# Minibinder design against a GrpB family protein

The target is a GrpB family protein from Inconstantimicrobium porci.

Target sequence: MSSRIVAIINKKIAIQILCYGSQDKEYFQLVAFRDYLNNHDDVAKQYEQLKIKLAQKKYKVEYDCLNSMFDIYHKSENYDKIDELKIMLLELLSKSNKYEYHTLVYKYIKMYDMQNKKDELQDIVNFMINLNKKIV

Starting binder sequence: MSAEEEAREREEARKEISEVLDEISEIAKKDYTSAIKLIEKIYDIKDLFEAGDFDDTRERLRELKRLLPEVKRELQ

Backbone model:
Amino acid sequence: MSSRIVAIINKKIAIQILCYGSQDKEYFQLVAFRDYLNNHDDVAKQYEQLKIKLAQKKYKVEYDCLNSMFDIYHKSENYDKIDELKIMLLELLSKSNKYEYHTLVYKYIKMYDMQNKKDELQDIVNFMINLNKKIV
Amino acid sequence: MSAEEEAREREEARKEISEVLDEISEIAKKDYTSAIKLIEKIYDIKDLFEAGDFDDTRERLRELKRLLPEVKRELQ
């Protein structure tokens, strides 16, 4: 059974009751959808796979934005924004560690190396090593 | 392959990947760019590992391990 997706729906049902009551059309639609998925395991699996695929597409869009914003902030020497952007990149890598996202990691390495910022270099590399150990 | 043998081979490959990552961590203390390039090679190996291709996983690890002494020597 796709217990995770049913748990998410049950949380939505609880919020719907607390905020809108149990007589709302959306409450009944959520309950019916949950009950359907509980009785149709193959459909529940397909729905879960679709949500995973959509999440992967969201991560790719987020990455492309971060990568473009880095170039803008680096050209304008806005290092406060570059530091904020790094935090968002590391969070993205924790959720979706894809090889293509390393292009931006390499941009940070090159920038910090040119600035002689050894602590920041060590932190990024250690993060990447630990991330890859966690997956194995 | 039996489930018990697969579990043993999976653990052995996992351990070798972790050992290579430890060596890359030591390289990173002297050359961060080299360490990142070596980590990039790990991604293909992890794909093979997750697919259960442990013979191929170990073969690619051996190829990577041959590079490590040369990288360490160039950092001297």

All structures and binding effects described here are computed predictions, and none has been measured.

## Helix 2 and its neighbors on helix 1

Step 1, A28I+E40D, is predicted to impair binding relative to the starting design, the initial baseline. Binder A28, on helix 1, rests against target V125, and binder E40, on helix 2, against target Y99. Isoleucine may crowd its site or aspartate may fall short, but the variant has no reliable pose to show either.

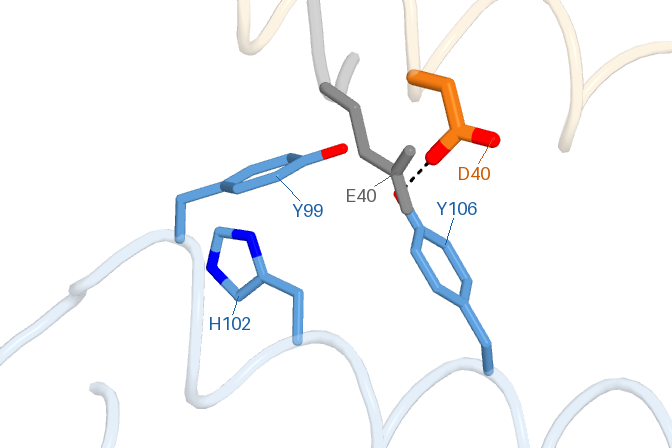
E40D beside target Y99, H102 and Y106, with the old side chain gray, the new one orange and target residues blue. Throughout, dashed lines are the polar contacts of just the one model drawn; the text follows the consensus of the predictions, so the two can differ.

With Y32Q+Y43H in step 2, predicted binding is essentially unchanged, and the baseline stays. Binder Y32 covers target L121, Q122 and V125, while Y43 touches target Y99 and N132 and hydrogen-bonds to H102. Both replacements are smaller and polar, and their placement is uncertain.

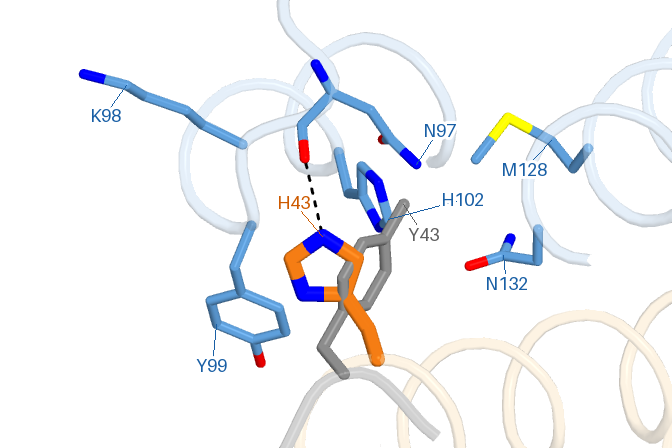
Y43H with target N97, Y99, H102 and N132.

Step 3 tries Y32R+I39L, which is predicted to be harmful. Arginine brings charge toward target L121 and V125, and leucine reshapes a side chain that lies against target M128 and I129. Either could fit poorly, though no trustworthy pose emerges.

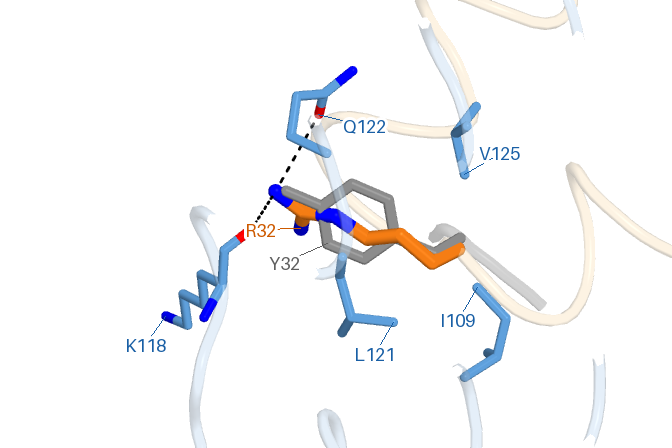
Y32R near target L121, Q122 and V125.

Predicted binding is reduced by S25L+E40W in step 4. Binder S25 only grazes target I129, and E40 meets target Y99. Larger hydrophobic groups could bury more surface, but the model cannot place this variant with confidence, so the cause is unclear.

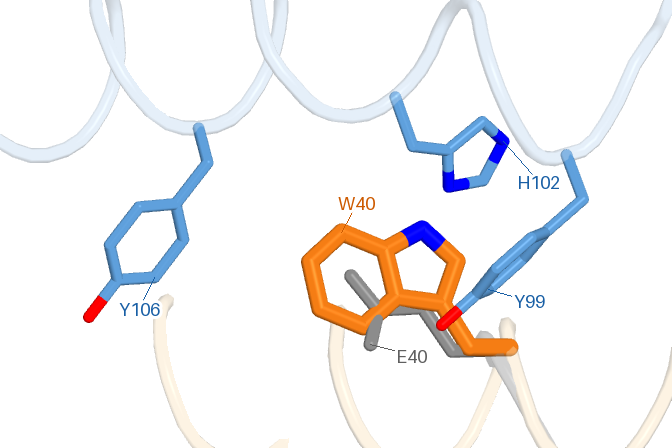
E40W, overlaid on the earlier design's pose, near target Y99, H102 and Y106.

In step 5, T33V+E50D is predicted to be neutral and is not kept. Both helix 2 residues are peripheral, with T33 brushing target Y106 and I109 and E50 brushing I135. Conservative changes there might matter little, although the new contacts are unresolved.

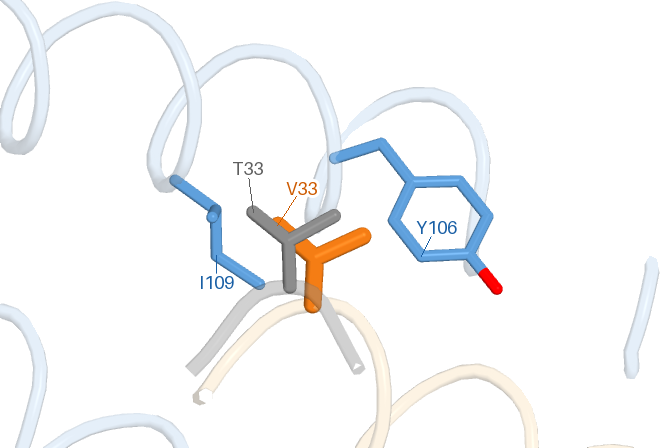
T33V beside target Y106 and I109.

L21P+K46Q, step 6, is predicted to be deleterious. Binder L21 lies against target N132 and K133, while K46 hydrogen-bonds to N132 and touches I135 and V136. No dependable pose results, but proline could distort helix 1, and glutamine has less reach than lysine.

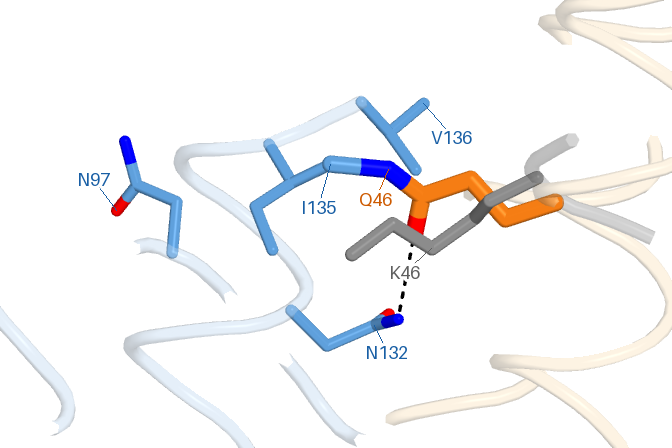
K46Q near target N132, I135 and V136.

Step 7, Y32G+T33V, is predicted to improve binding greatly and becomes the baseline. Glycine gives up the tyrosine's packing and only skims target L121 and V125, while V33 now settles against target I109 and D113. Binder I36 gains target H102 and V105, and Y43 gains K98. Removing the bulky ring may let helix 2 sit more snugly. T33V was part of a neutral pair in step 5, but neither mutation is tested alone.

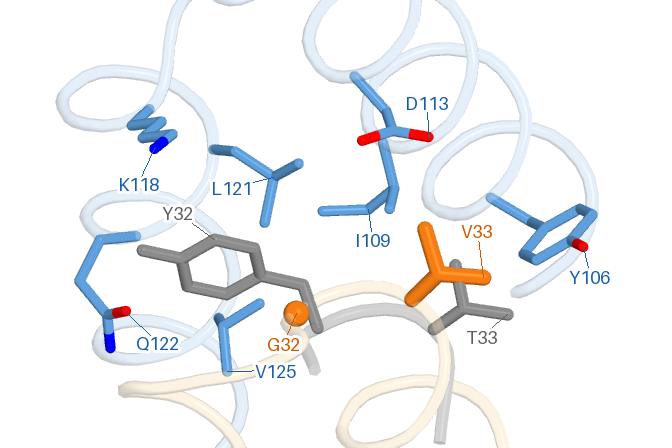
Y32G+T33V with target I109, D113, L121 and V125.

## The central hydrophobic patch and its edges

S25R+I36F is predicted to be beneficial in step 8, and both mutations carry forward. Binder R25 reaches across target I129 and hydrogen-bonds to N130, despite the nearby positive charge of K133. F36 keeps the isoleucine's contacts with target H102, V105, Y106 and I109, a plausible bed for an aromatic ring, but loses M128 and a backbone hydrogen bond to H102.

Elsewhere, binder S18 and Y43 gain hydrogen bonds to target K133 and N132, respectively, and L21 picks up I129. Binder V33, K37 and E40 give up links to target I109, Y106 and Y99, in that order.

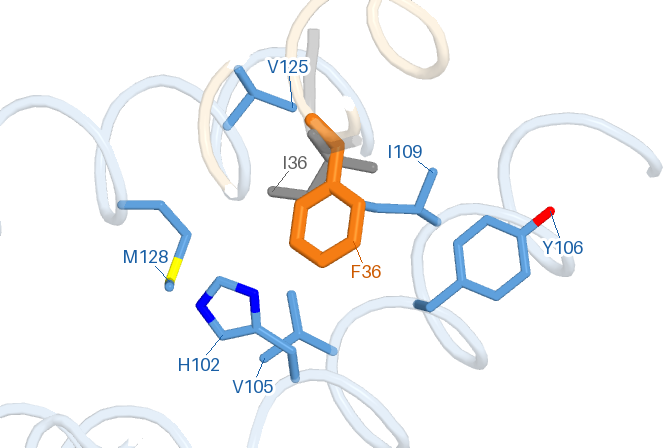
I36F among target H102, V105, Y106 and I109.

In step 9, A35E+E50D is predicted to impair binding severely. Binder A35 and E50 lightly touch target V125 and I135, respectively. With no reliable pose, the likelier suspect is the new charge beside hydrophobic V125, since E50D belonged to a neutral pair on an earlier baseline.

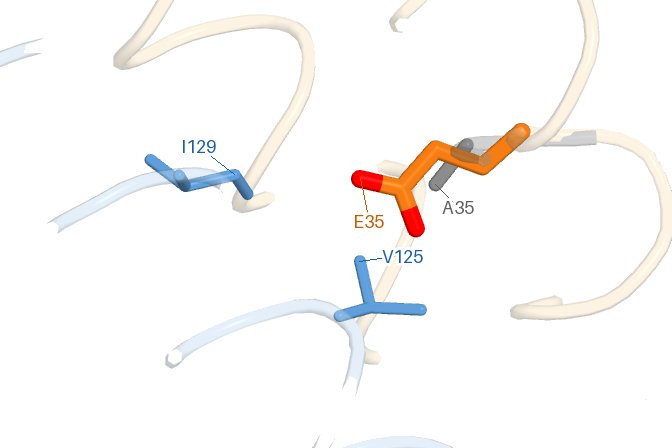
A35E, overlaid on the earlier design's pose, near target V125 and I129.

Predicted binding is sharply reduced in step 10 by L21S+E40A. Binder L21 contacts target I129, N132 and K133, and E40 contacts Y99 and H102. Shortening both probably strips away useful packing, though the variant's placement is uncertain.

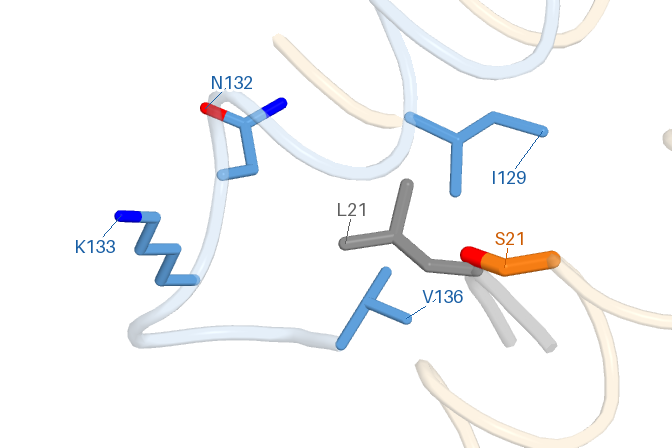
L21S near target I129, N132 and K133.

Step 11, F36W+E40Y, is predicted to be harmful. W36 retains the phenylalanine's partners and adds target M128, which binder I39 loses. Y40 hydrogen-bonds to target Y99 but no longer touches H102. The larger rings seem to redistribute contacts without improving the fit.

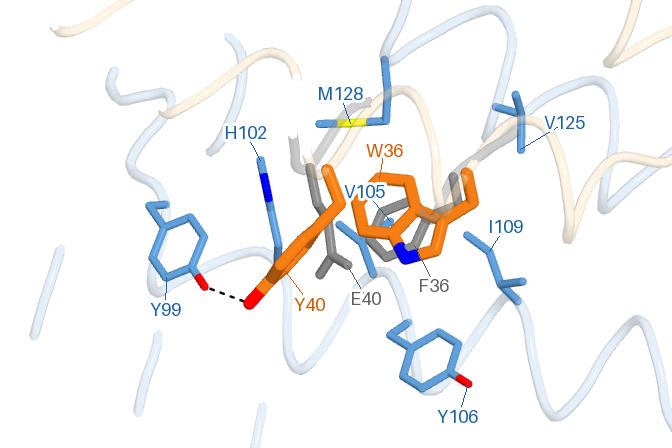
F36W+E40Y with target Y99, H102, Y106 and M128.

L21A+I24F in step 12 is predicted to be strongly deleterious. Alanine trims the binder leucine that reaches target I129, N132 and K133, and phenylalanine enlarges a residue that only grazes I129. A gap or crowding could follow, but there is no credible pose to distinguish them.

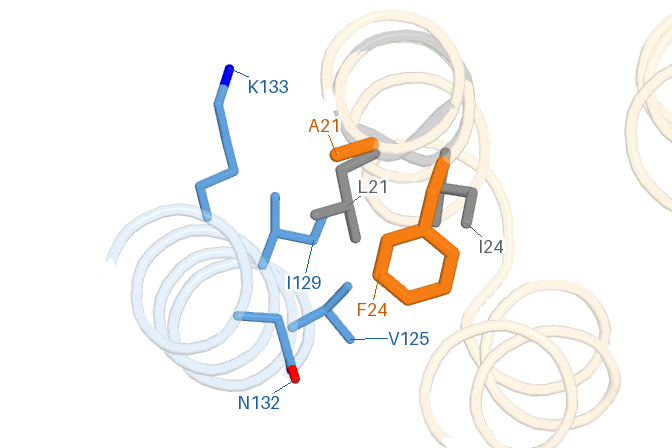
L21A+I24F, overlaid on the earlier design's pose, near target I129, N132 and K133.

For S18E+F36R, step 13, predicted binding is greatly reduced. Glutamate replaces the binder serine that hydrogen-bonds to target K133, and arginine replaces the ring against target H102, V105, Y106 and I109. Burying a charge in that largely nonpolar patch is probably costly, although the pose is unresolved.

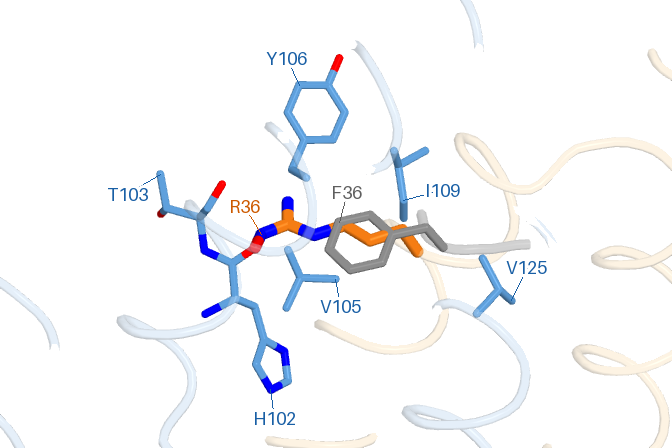
F36R near target H102, V105, Y106 and I109.

Step 14 makes V33M+F36L and is predicted to impair binding. M33 trades target D113 for Y106 and I109, and L36 touches the same residues as F36, perhaps filling the space less well. Binder Y43 gains target K98, but S18 loses its hydrogen bond to K133 and K46 its packing against N132.

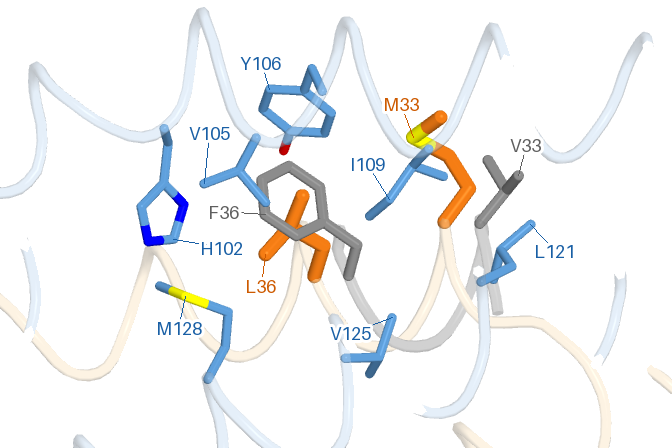
V33M+F36L with target H102, V105, Y106 and I109.

## The target's C-terminal helix and flanking contacts

E40M+E50F, step 15, is predicted to be helpful and forms the new baseline. M40 keeps the glutamate's partners, target Y99 and H102, without its charge. F50 lies against target I135 and V136, where E50 made only glancing contact with I135. Binder F36 gains target M128, while L21 loses I129 and Y43 its packing against N132. Matching nonpolar side chains to these surfaces may explain the gain, which belongs to the pair.

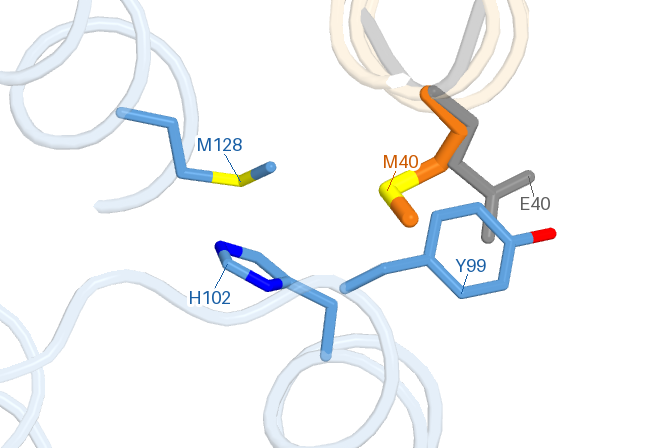
E40M beside target Y99, H102 and M128.

In step 16, R25L+V33S is predicted to be very harmful. L25 still touches target I129 but cannot hydrogen-bond to N130. S33 only skims target I109, D113 and L121, where valine sat against D113, and binder F36 loses target H102. These losses apparently outweigh any relief of repulsion from target K133.

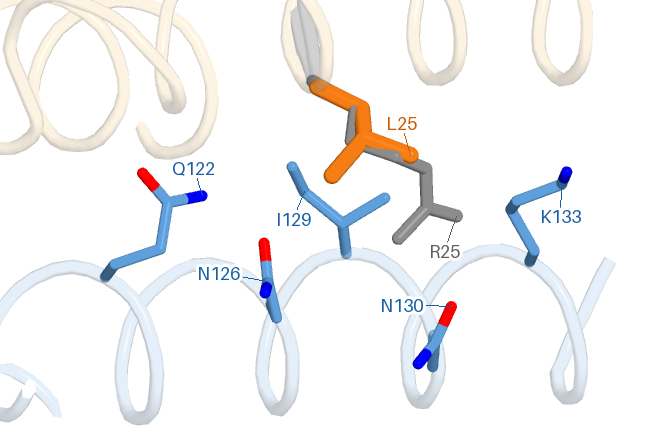
R25L near target I129, N130 and K133.

Step 17, L21M+F50I, is predicted to impair binding substantially. M21 preserves the contacts with target N132 and K133, whereas I50 has no lasting hold on the target. Losing the ring's cover of I135 and V136 is the likelier cause. Binder K29 gains a backbone hydrogen bond to target Q122, and Y43 regains packing on N132, without making up the difference.

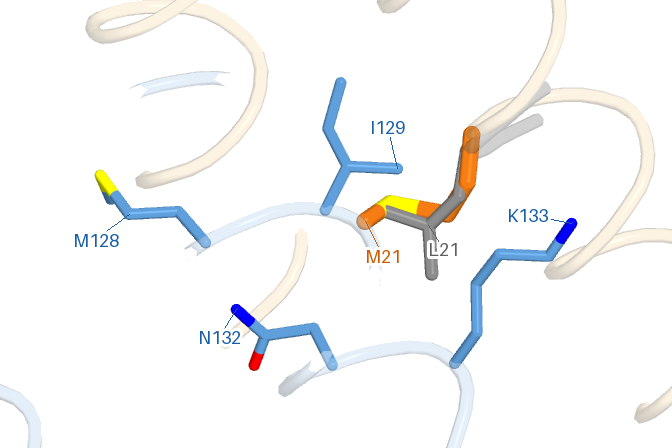
L21M beside target I129, N132 and K133.

I17V+K29R in step 18 is predicted to be harmless but brings no gain, so the baseline stays. Binder V17 still meets target V136, and R29, like the lysine, only brushes Q122. Both mutations preserve side-chain character and contacts.

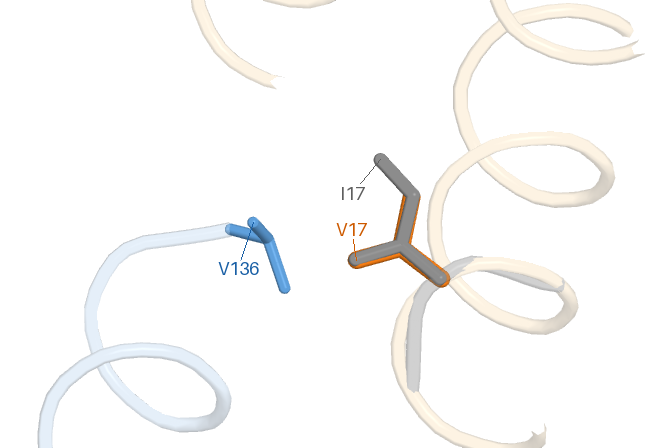
I17V beside target V136.

## What the target favors

The best design is the step 15 baseline, carrying S25R+Y32G+T33V+I36F+E40M+E50F. Its interface is modelled with confidence, and its predicted binding is much improved over the start.

Final binder sequence: MSAEEEAREREEARKEISEVLDEIREIAKKDGVSAFKLIMKIYDIKDLFFAGDFDDTRERLRELKRLLPEVKRELQ

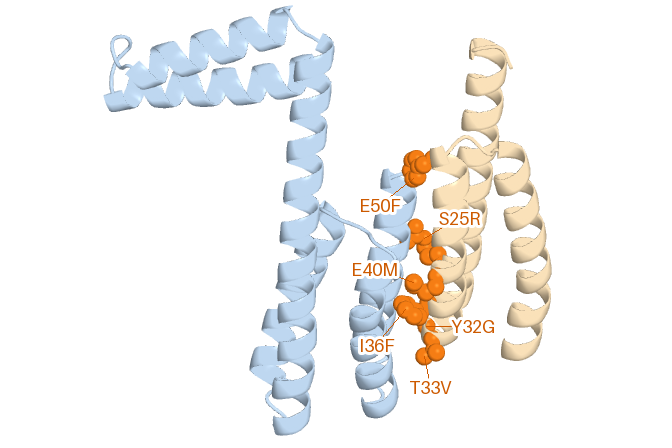
The final complex, with the target pale blue, the binder pale orange and side chains that differ from the start shown as orange spheres.

The predictions favor a hydrophobic face on binder helix 2, though preferences at single positions are inferred from paired mutations. Phenylalanine at 36 suits target H102, V105, Y106, I109 and M128, with I39 alongside on M128 and I129. Methionine at 40 suits target Y99 and H102, and phenylalanine at 50 covers I135 and V136. Glycine at 32 with valine at 33 appears to let the helix seat well.

On helix 1, the predictions favor leucine at 21 against target N132 and K133, and arginine at 25 spanning I129 to N130. Polar support comes from binder S18 and D22 to target K133, Y43 to N97 and H102, and K46 to N132.

The changes to avoid, each seen in pairs with reduced predicted binding, are charge at 35 or 36, proline or small residues at 21, bulky aromatics at 40, and loss of the ring at 50.